Side-chain changes in a minibinder against a putative response regulator

The starting design is a 94-residue helical minibinder set against a putative two-component response regulator from Azospirillaceae, possibly a single domain of that protein.

Target: MTDANISDLTVLIVEDEPLIAMSLEDALLDRGVTCLGPAGSVAVALEMIEAGGFDIALLDVNLRGERVDAVADRLAAIGIPFIFTTGHGADGLPDAHRARPVIGKPFRDLDITDALARHRPR

Starting design: SYHWSAFRREMWAGISPAFLDDMRDLNHAWRRVMNSNDETFIKNLKDFIEGYEKFYKEYISLEDDPAVREVLDTFEKQDEEAKVLLEEEEAARQ

The two are predicted to dock like this:
């Protein structure tokens, strides 16, 4: 009867484009979801991952030309689920992580919240 | 509530608080376009187009700042798209 609820999640946002980061954050805040970040670089993302305190990550495939492989590898190594966001098709996904869920840009709020509900940790 | 102060410090340091608020408001208008239904789509397109005109007038003088230029370029593309979508949608409903 009751739809899946994501309001208990804390989500790390890894995104360097300011308007996209804002849209992700606003979509989550409208559902009561706590946001960490946004982290705009691989280095900042890795620092926030080591600090912890989040349940799932939204990870942009392209951080101003930096490869996000290291971020994805670290999330996988510590067992934290993540969802890629991409505006340039699936060709940019790190090879080791091609099976991870993907949200295309531009996105609706429902694209974000449905992906989080589907892929959140149990 | 979320903490714009942290976001502002990391992403738009050196611009003004008014810029951040106005950018957020216009980005919300575009987000409403993206989340529209049949009843709200035309209104949301018009709201965005009007909002872009005001934002451009206010902030074009700061375009030498690369962070401002990036935001203006994004909104300009959205404005061009919004105008096309509005024209098509109004024609389809005639």
């Amino acid at each position: 009867m009751t739809d899946a609820n994501i309001s208990d999640l804390t989500v790390l946002i890894v995104e360097d484009e300011p308007l996209i980061a804002m849209s992700l954050e606003d979509a989550l805040l409208d559902r009561g979801v706590t946001c960490l970040g946004p982290a705009g670089s691989v280095a900042v993302a890795l620092e926030m991952i080591e600090a912890g305190g989040f349940d799932i990550a939204l990870l942009d495939v392209n951080l101003r030309g930096e490869r996000v492989d290291a971020v994805a590898d670290r999330l996988a190594a510590i067992g934290i689920p993540f969802i890629f966001t991409t505006g340039h098709g699936a060709d940019g996904l790190p090879d080791a992580h091609r099976a991870r869920p993907v949200i295309g840009k531009p996105f609706r709020d429902l694209d974000i919240t449905d992906a989080l509900a589907r892929h959140r940790p149990r | 509530s979320y903490h714009w102060s942290a976001f502002r410090r990391e992403m738009w340091a050196g611009i003004s608080p008014a810029f951040l608020d106005d950018m957020r408001d216009l980005n919300h208008a575009w987000r409403r376009v993206m989340n529209s239904n049949d009843e709200t789509f035309i209104k949301n397109l018009k709201d965005f187009i009007e909002g872009y005109e005001k934002f451009y007038k206010e902030y074009i003088s700061l375009e030498d700042d690369p962070a401002v230029r990036e935001v203006l370029d994004t909104f300009e593309k959205q404005d061009e798209e919004a105008k096309v979508l509005l024209e098509e949608e109004e024609a389809a409903r005639q």

All structures and outcomes are computed rather than measured, with each change judged by a structure prediction model's score for the interface.

The binder's W4 and helix 1 residues F7, M11 and W12 cover a nonpolar patch formed by target P18, A21, M22 and P38. Helix 2 runs from target L19 past the acidic D26 and D30 to P106 and D109. Helix 4 rests T74 and F75 against target L19 and pairs E70 with target R64. Each variant is built from, and compared with, the best design so far, called the incumbent.

The first variant, W4F with M34E, is inferior by the score. W4 lies against target M22, whereas the smaller phenylalanine only grazes G37. M34 rests on target P106, which glutamate scarcely reaches. Either loss of nonpolar contact could be responsible.

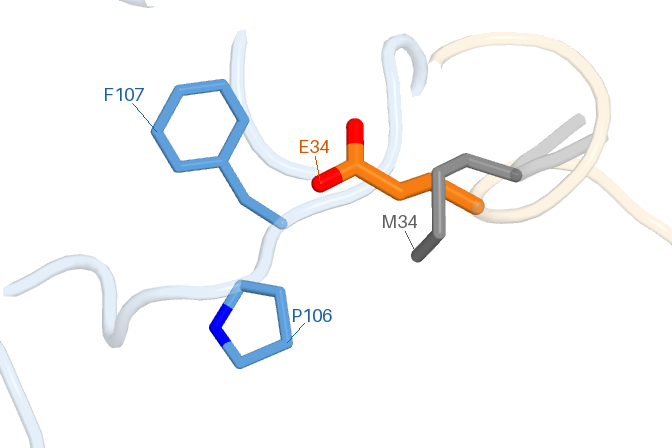
M34E near target P106 and F107, with the old side chain gray, the new one orange and target residues blue. These views use one predicted model apiece and draw its polar contacts as dashes; only those that persist from model to model count as bonds in the text.

F7N with E70F leaves the score about level. Asparagine gives up the ring's packing against target A21, M22 and P38, while position 70 trades its salt bridge for contact with target E17 and P18. The binder shifts, and gains may offset losses. A tie leaves the incumbent in place.

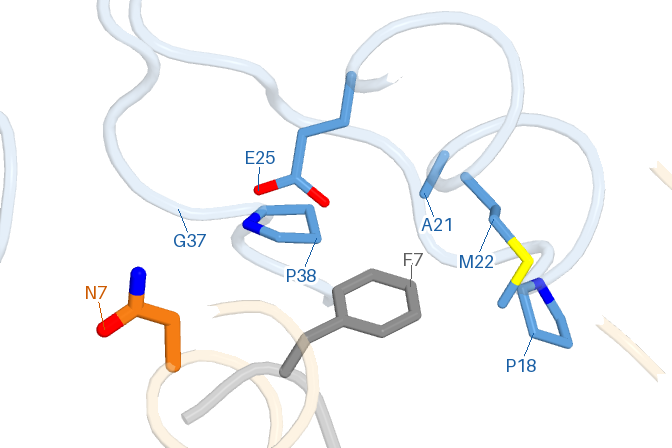
F7N beside target A21, M22 and P38.

Y2I with N27Y is far inferior by the score. Y2 has no stable contact, but N27 hydrogen-bonds to target S23 and the backbone of L19. A bulky tyrosine plausibly cannot fit this polar site, although the variant cannot be placed reliably enough to tell.

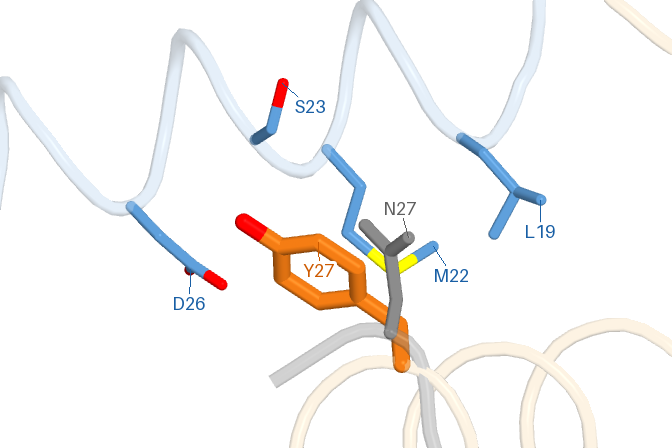
N27Y among target L19, M22, S23 and D26.

W4R with H28N is far superior by the score, and both changes enter the incumbent. Position 4 lets go of target M22, and N28 hydrogen-bonds to target D26 as histidine does. The binder settles differently, adding contact between its R31 and target S23. Its Y2 now lies on target M22, and its F7 on G40. These contacts do not readily explain so large a gain, and neither change can be credited alone.

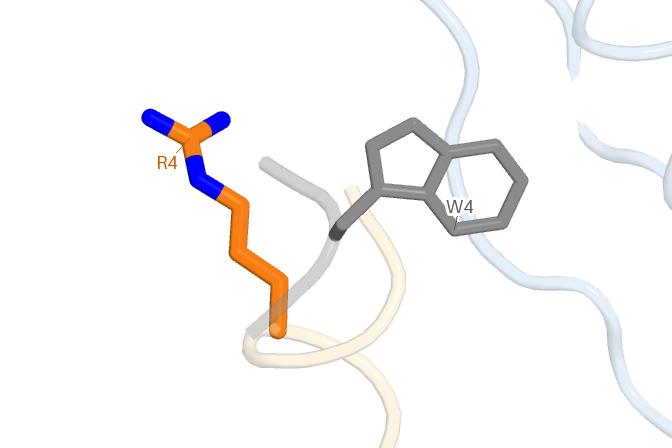
W4R, with the old binder laid onto the new pose and no target residue close enough to draw.

Combining W12E and N35R gives a far inferior score. In the incumbent, W12 covers target P18, and N35 hydrogen-bonds to both the backbone and side chain of target D109. The variant has no dependable placement, so disruption at either site is only an inference.

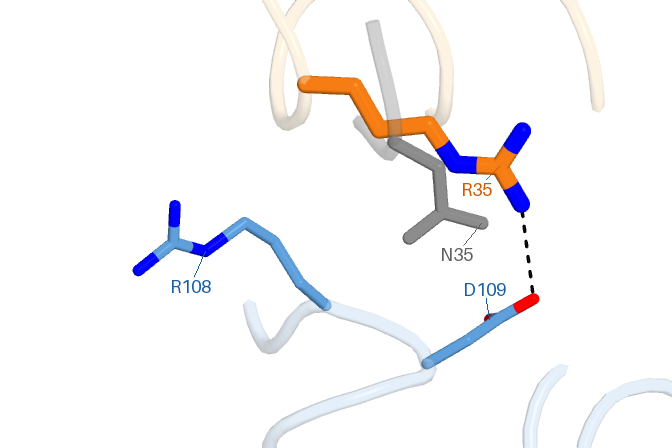
N35R near target R108 and D109.

Y2V with F7V is roughly equal to the incumbent and is not kept. The short valines lose the rings' contacts with target M22 and G40. As the binder moves, its W12 reaches target M22, which may compensate.

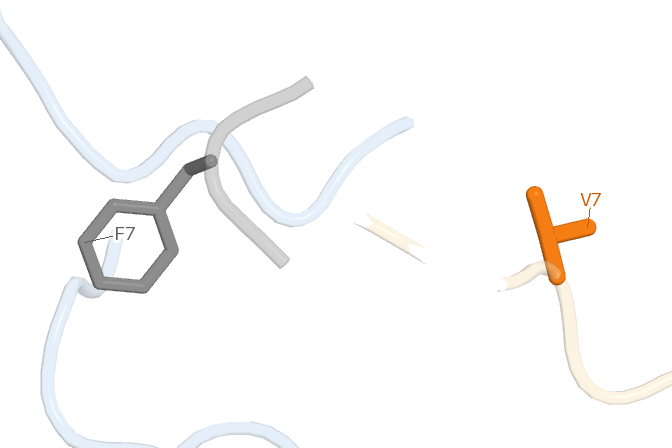
F7V, with the old binder laid onto the new pose and no target residue within drawing range.

Y2K with D25E makes little difference to the score. Lysine drops the contact with target M22, and binder position 25 has no steady partner with either acid. The Y2 contact appears dispensable.

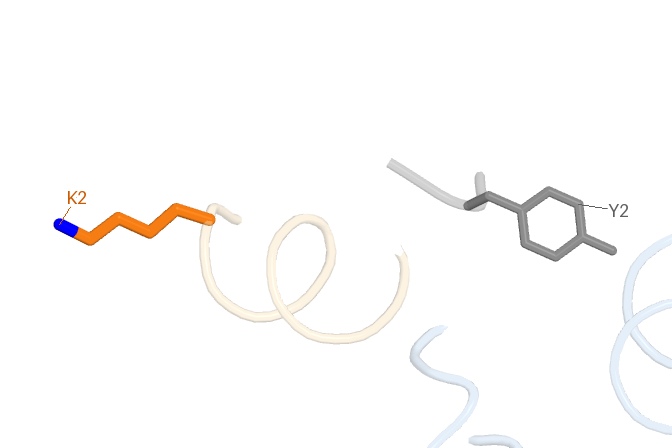
Y2K, with the old binder overlaid on the new pose and no target residue near enough to show.

By the score, F7E with R24I is inferior. Glutamate leaves target G40, while isoleucine keeps arginine's contact with target M22 but cannot replace its salt bridge to D26. The shifted binder gains contacts elsewhere, yet its N28 also loses the bond to target D26. Leaving that carboxylate without these partners is a plausible cost.

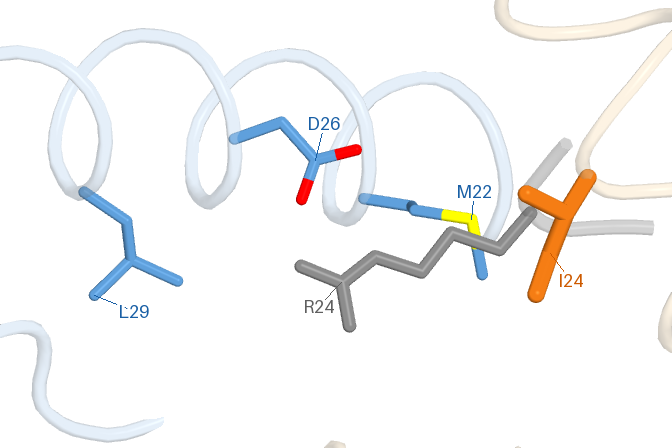
R24I beside target M22, D26 and L29.

S5V with F7Q scores on a par with the incumbent. Position 5 loses a glancing contact with target G37 and P38, position 7 leaves target G40, and the pose moves. Neither contact seems to contribute much in this design.

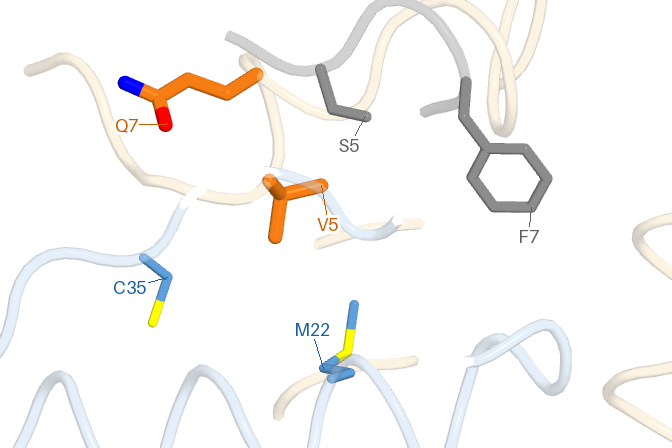
F7Q and S5V with target M22 and C35, the old binder laid onto the new pose.

With M34F and E70G, the score is essentially unchanged. Phenylalanine sits on target P106 as methionine does, consistent with a site that accepts different nonpolar groups. Glycine removes both the salt bridge to target R64 and a like-charge approach to target E17, effects that may cancel.

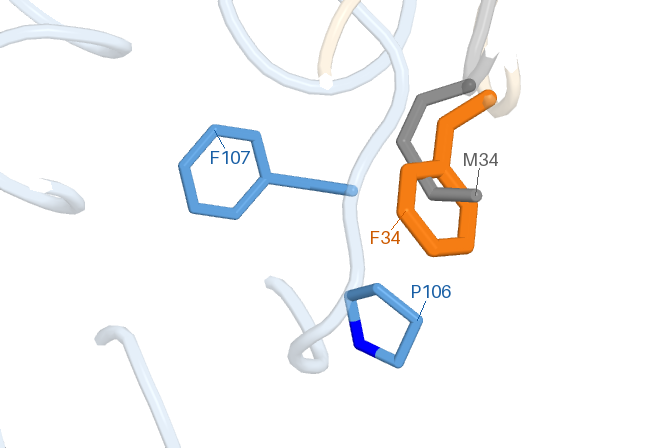
M34F against target P106 and F107.

R24S with T74I is inferior by the score. Serine hardly reaches target M22 and loses the salt bridge to D26, while isoleucine preserves threonine's contact with target L19 in a shifted pose. Two inferior variants now share the loss of R24, suggesting that both its length and its charge are useful.

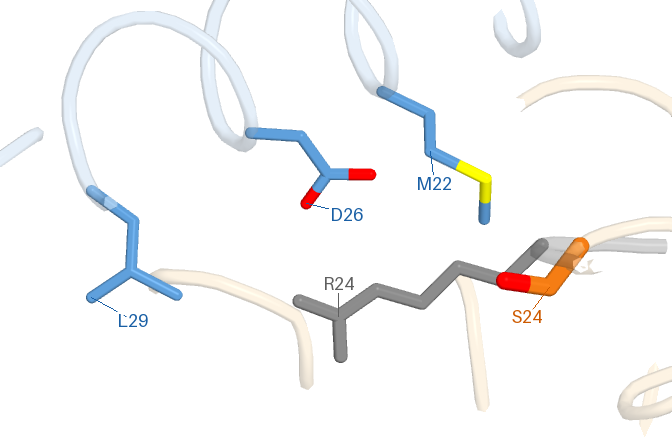
R24S near target M22, D26 and L29.

The variant carrying F7Y and N35R is far inferior by the score. Position 7 moves off target G40 and only brushes G37 and P38. Arginine might seem a natural partner for target D109, but it makes only marginal contact and loses asparagine's hydrogen bonds. As the binder shifts, its N27 and N28 also lose their bonds to target L19 and D26. Geometry probably matters more than opposite charge at position 35.

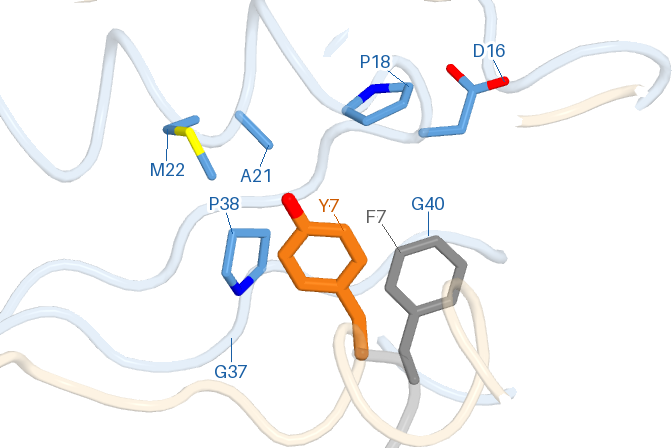
F7Y near target P18, G37, P38 and G40.

R24Y with N35L gives a score far inferior to the incumbent's. Tyrosine lacks the charge that pairs with target D26, and leucine, though close to asparagine in size, has no amide to bond with target D109. The predicted placement is too uncertain to reveal new contacts or apportion the loss.

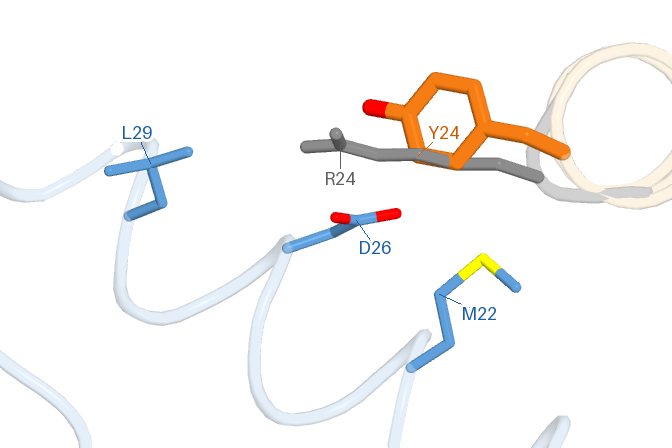
R24Y beside target M22, D26 and L29.

F7L with N27S proves inferior by the score. Position 7 moves from target G40 to G37 and P38 as the binder repositions. Serine only skims target L19, M22 and S23, losing both of asparagine's hydrogen bonds. Together with the tyrosine variant, this suggests that position 27 needs a polar group of a particular reach.

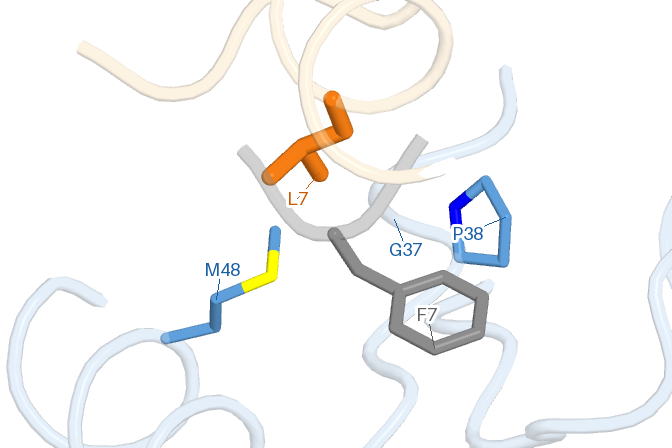
F7L with target G37, P38 and M48, the old binder laid onto the new pose.

E70D paired with F75Y is inferior by the score. The shorter aspartate no longer reaches target R64. Tyrosine still touches target L19, but the pose shifts and binder M23 and N27 stop packing against that leucine. Since glycine at position 70 is tolerated alongside M34F, the likelier cause is the added hydroxyl disturbing a nonpolar cluster.

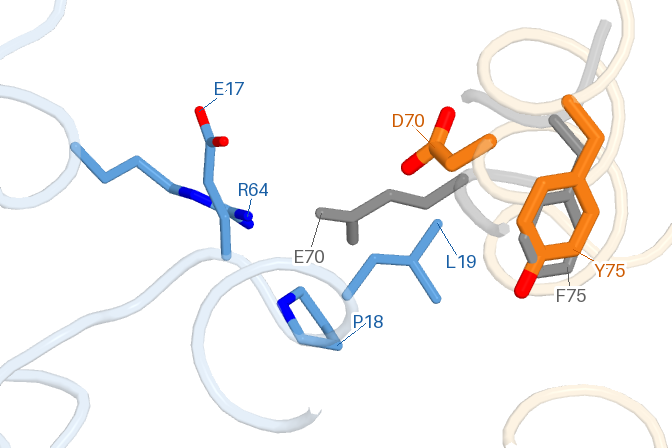
E70D and F75Y around target E17, P18, L19 and R64.

R8Y with W12F is superior by the score and becomes the incumbent. R8 forms a salt bridge with target E25. Tyrosine instead hydrogen-bonds to E25 and the backbone of M22, while lying against target P18, M22, E25 and P38. F12 retains tryptophan's contact with target P18, and binder V71 joins the cluster around target L19. A ring tipped with a hydroxyl seems well suited to this nonpolar patch with a polar rim, though the smaller residue at position 12 may also contribute.

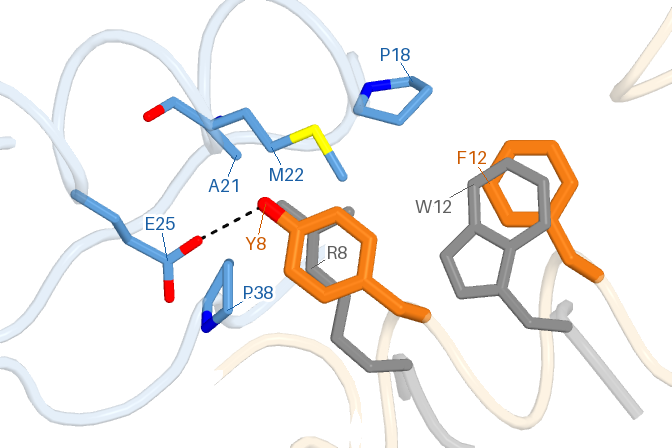
R8Y and W12F beside target P18, A21, M22, E25 and P38.

E10R with M34I roughly matches the incumbent's score and is not carried forward. Position 10 has no lasting target contact in either form. Isoleucine exchanges target P106 for R108, which binder N35 also touches, apparently an even trade.

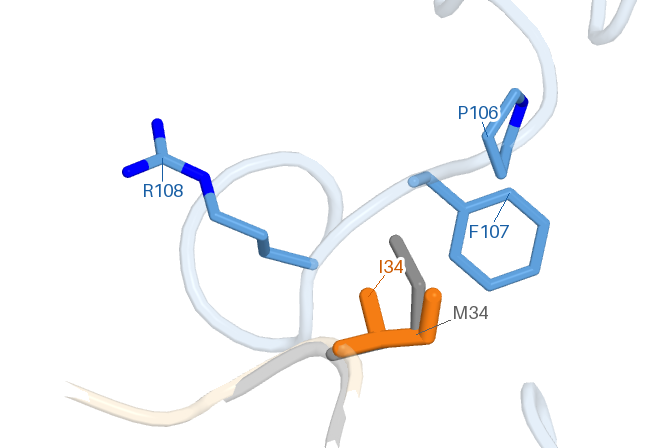
M34I near target P106, F107 and R108.

The best design overall carries W4R, R8Y, W12F and H28N. It is far superior to the start by the score, and its interface is predicted with confidence.

Final design: SYHRSAFYREMFAGISPAFLDDMRDLNNAWRRVMNSNDETFIKNLKDFIEGYEKFYKEYISLEDDPAVREVLDTFEKQDEEAKVLLEEEEAARQ

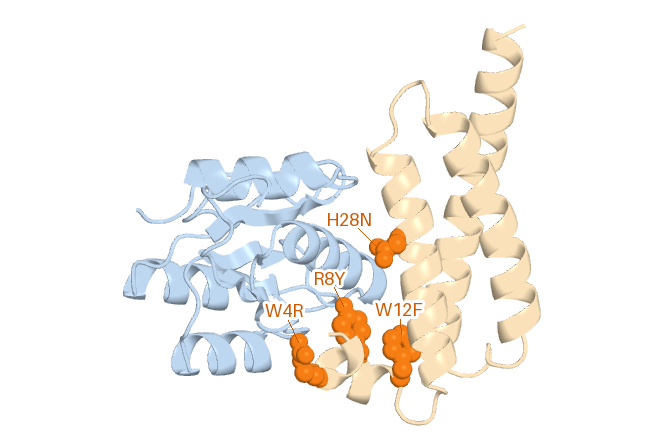
The final complex, with the target pale blue, the binder pale orange and side chains that differ from the start as orange spheres.

Because the changes come in pairs, preferences at single positions remain inferences. The predictions favor a binder whose helix 2 offers well-placed polar groups: R24 and N28 for target D26, N27 for target S23 and the L19 backbone, and N35 for target D109. Binder R31 bridges to target D30 and D109, though it is never varied. They also favor nonpolar cover for target L19 from binder M23, V71 and F75, and the aromatic pair Y8 and F12 over target P18.

Position 4 does well as arginine alongside N28, position 34 accepts several hydrophobic side chains, and positions 2, 7 and 70 show some tolerance in the backgrounds tested. The predictions disfavor replacing the asparagines at 27 and 35, removing the long cationic side chain at 24 and, more tentatively, putting an acid at 12 or 34 or a hydroxyl on the ring at 75.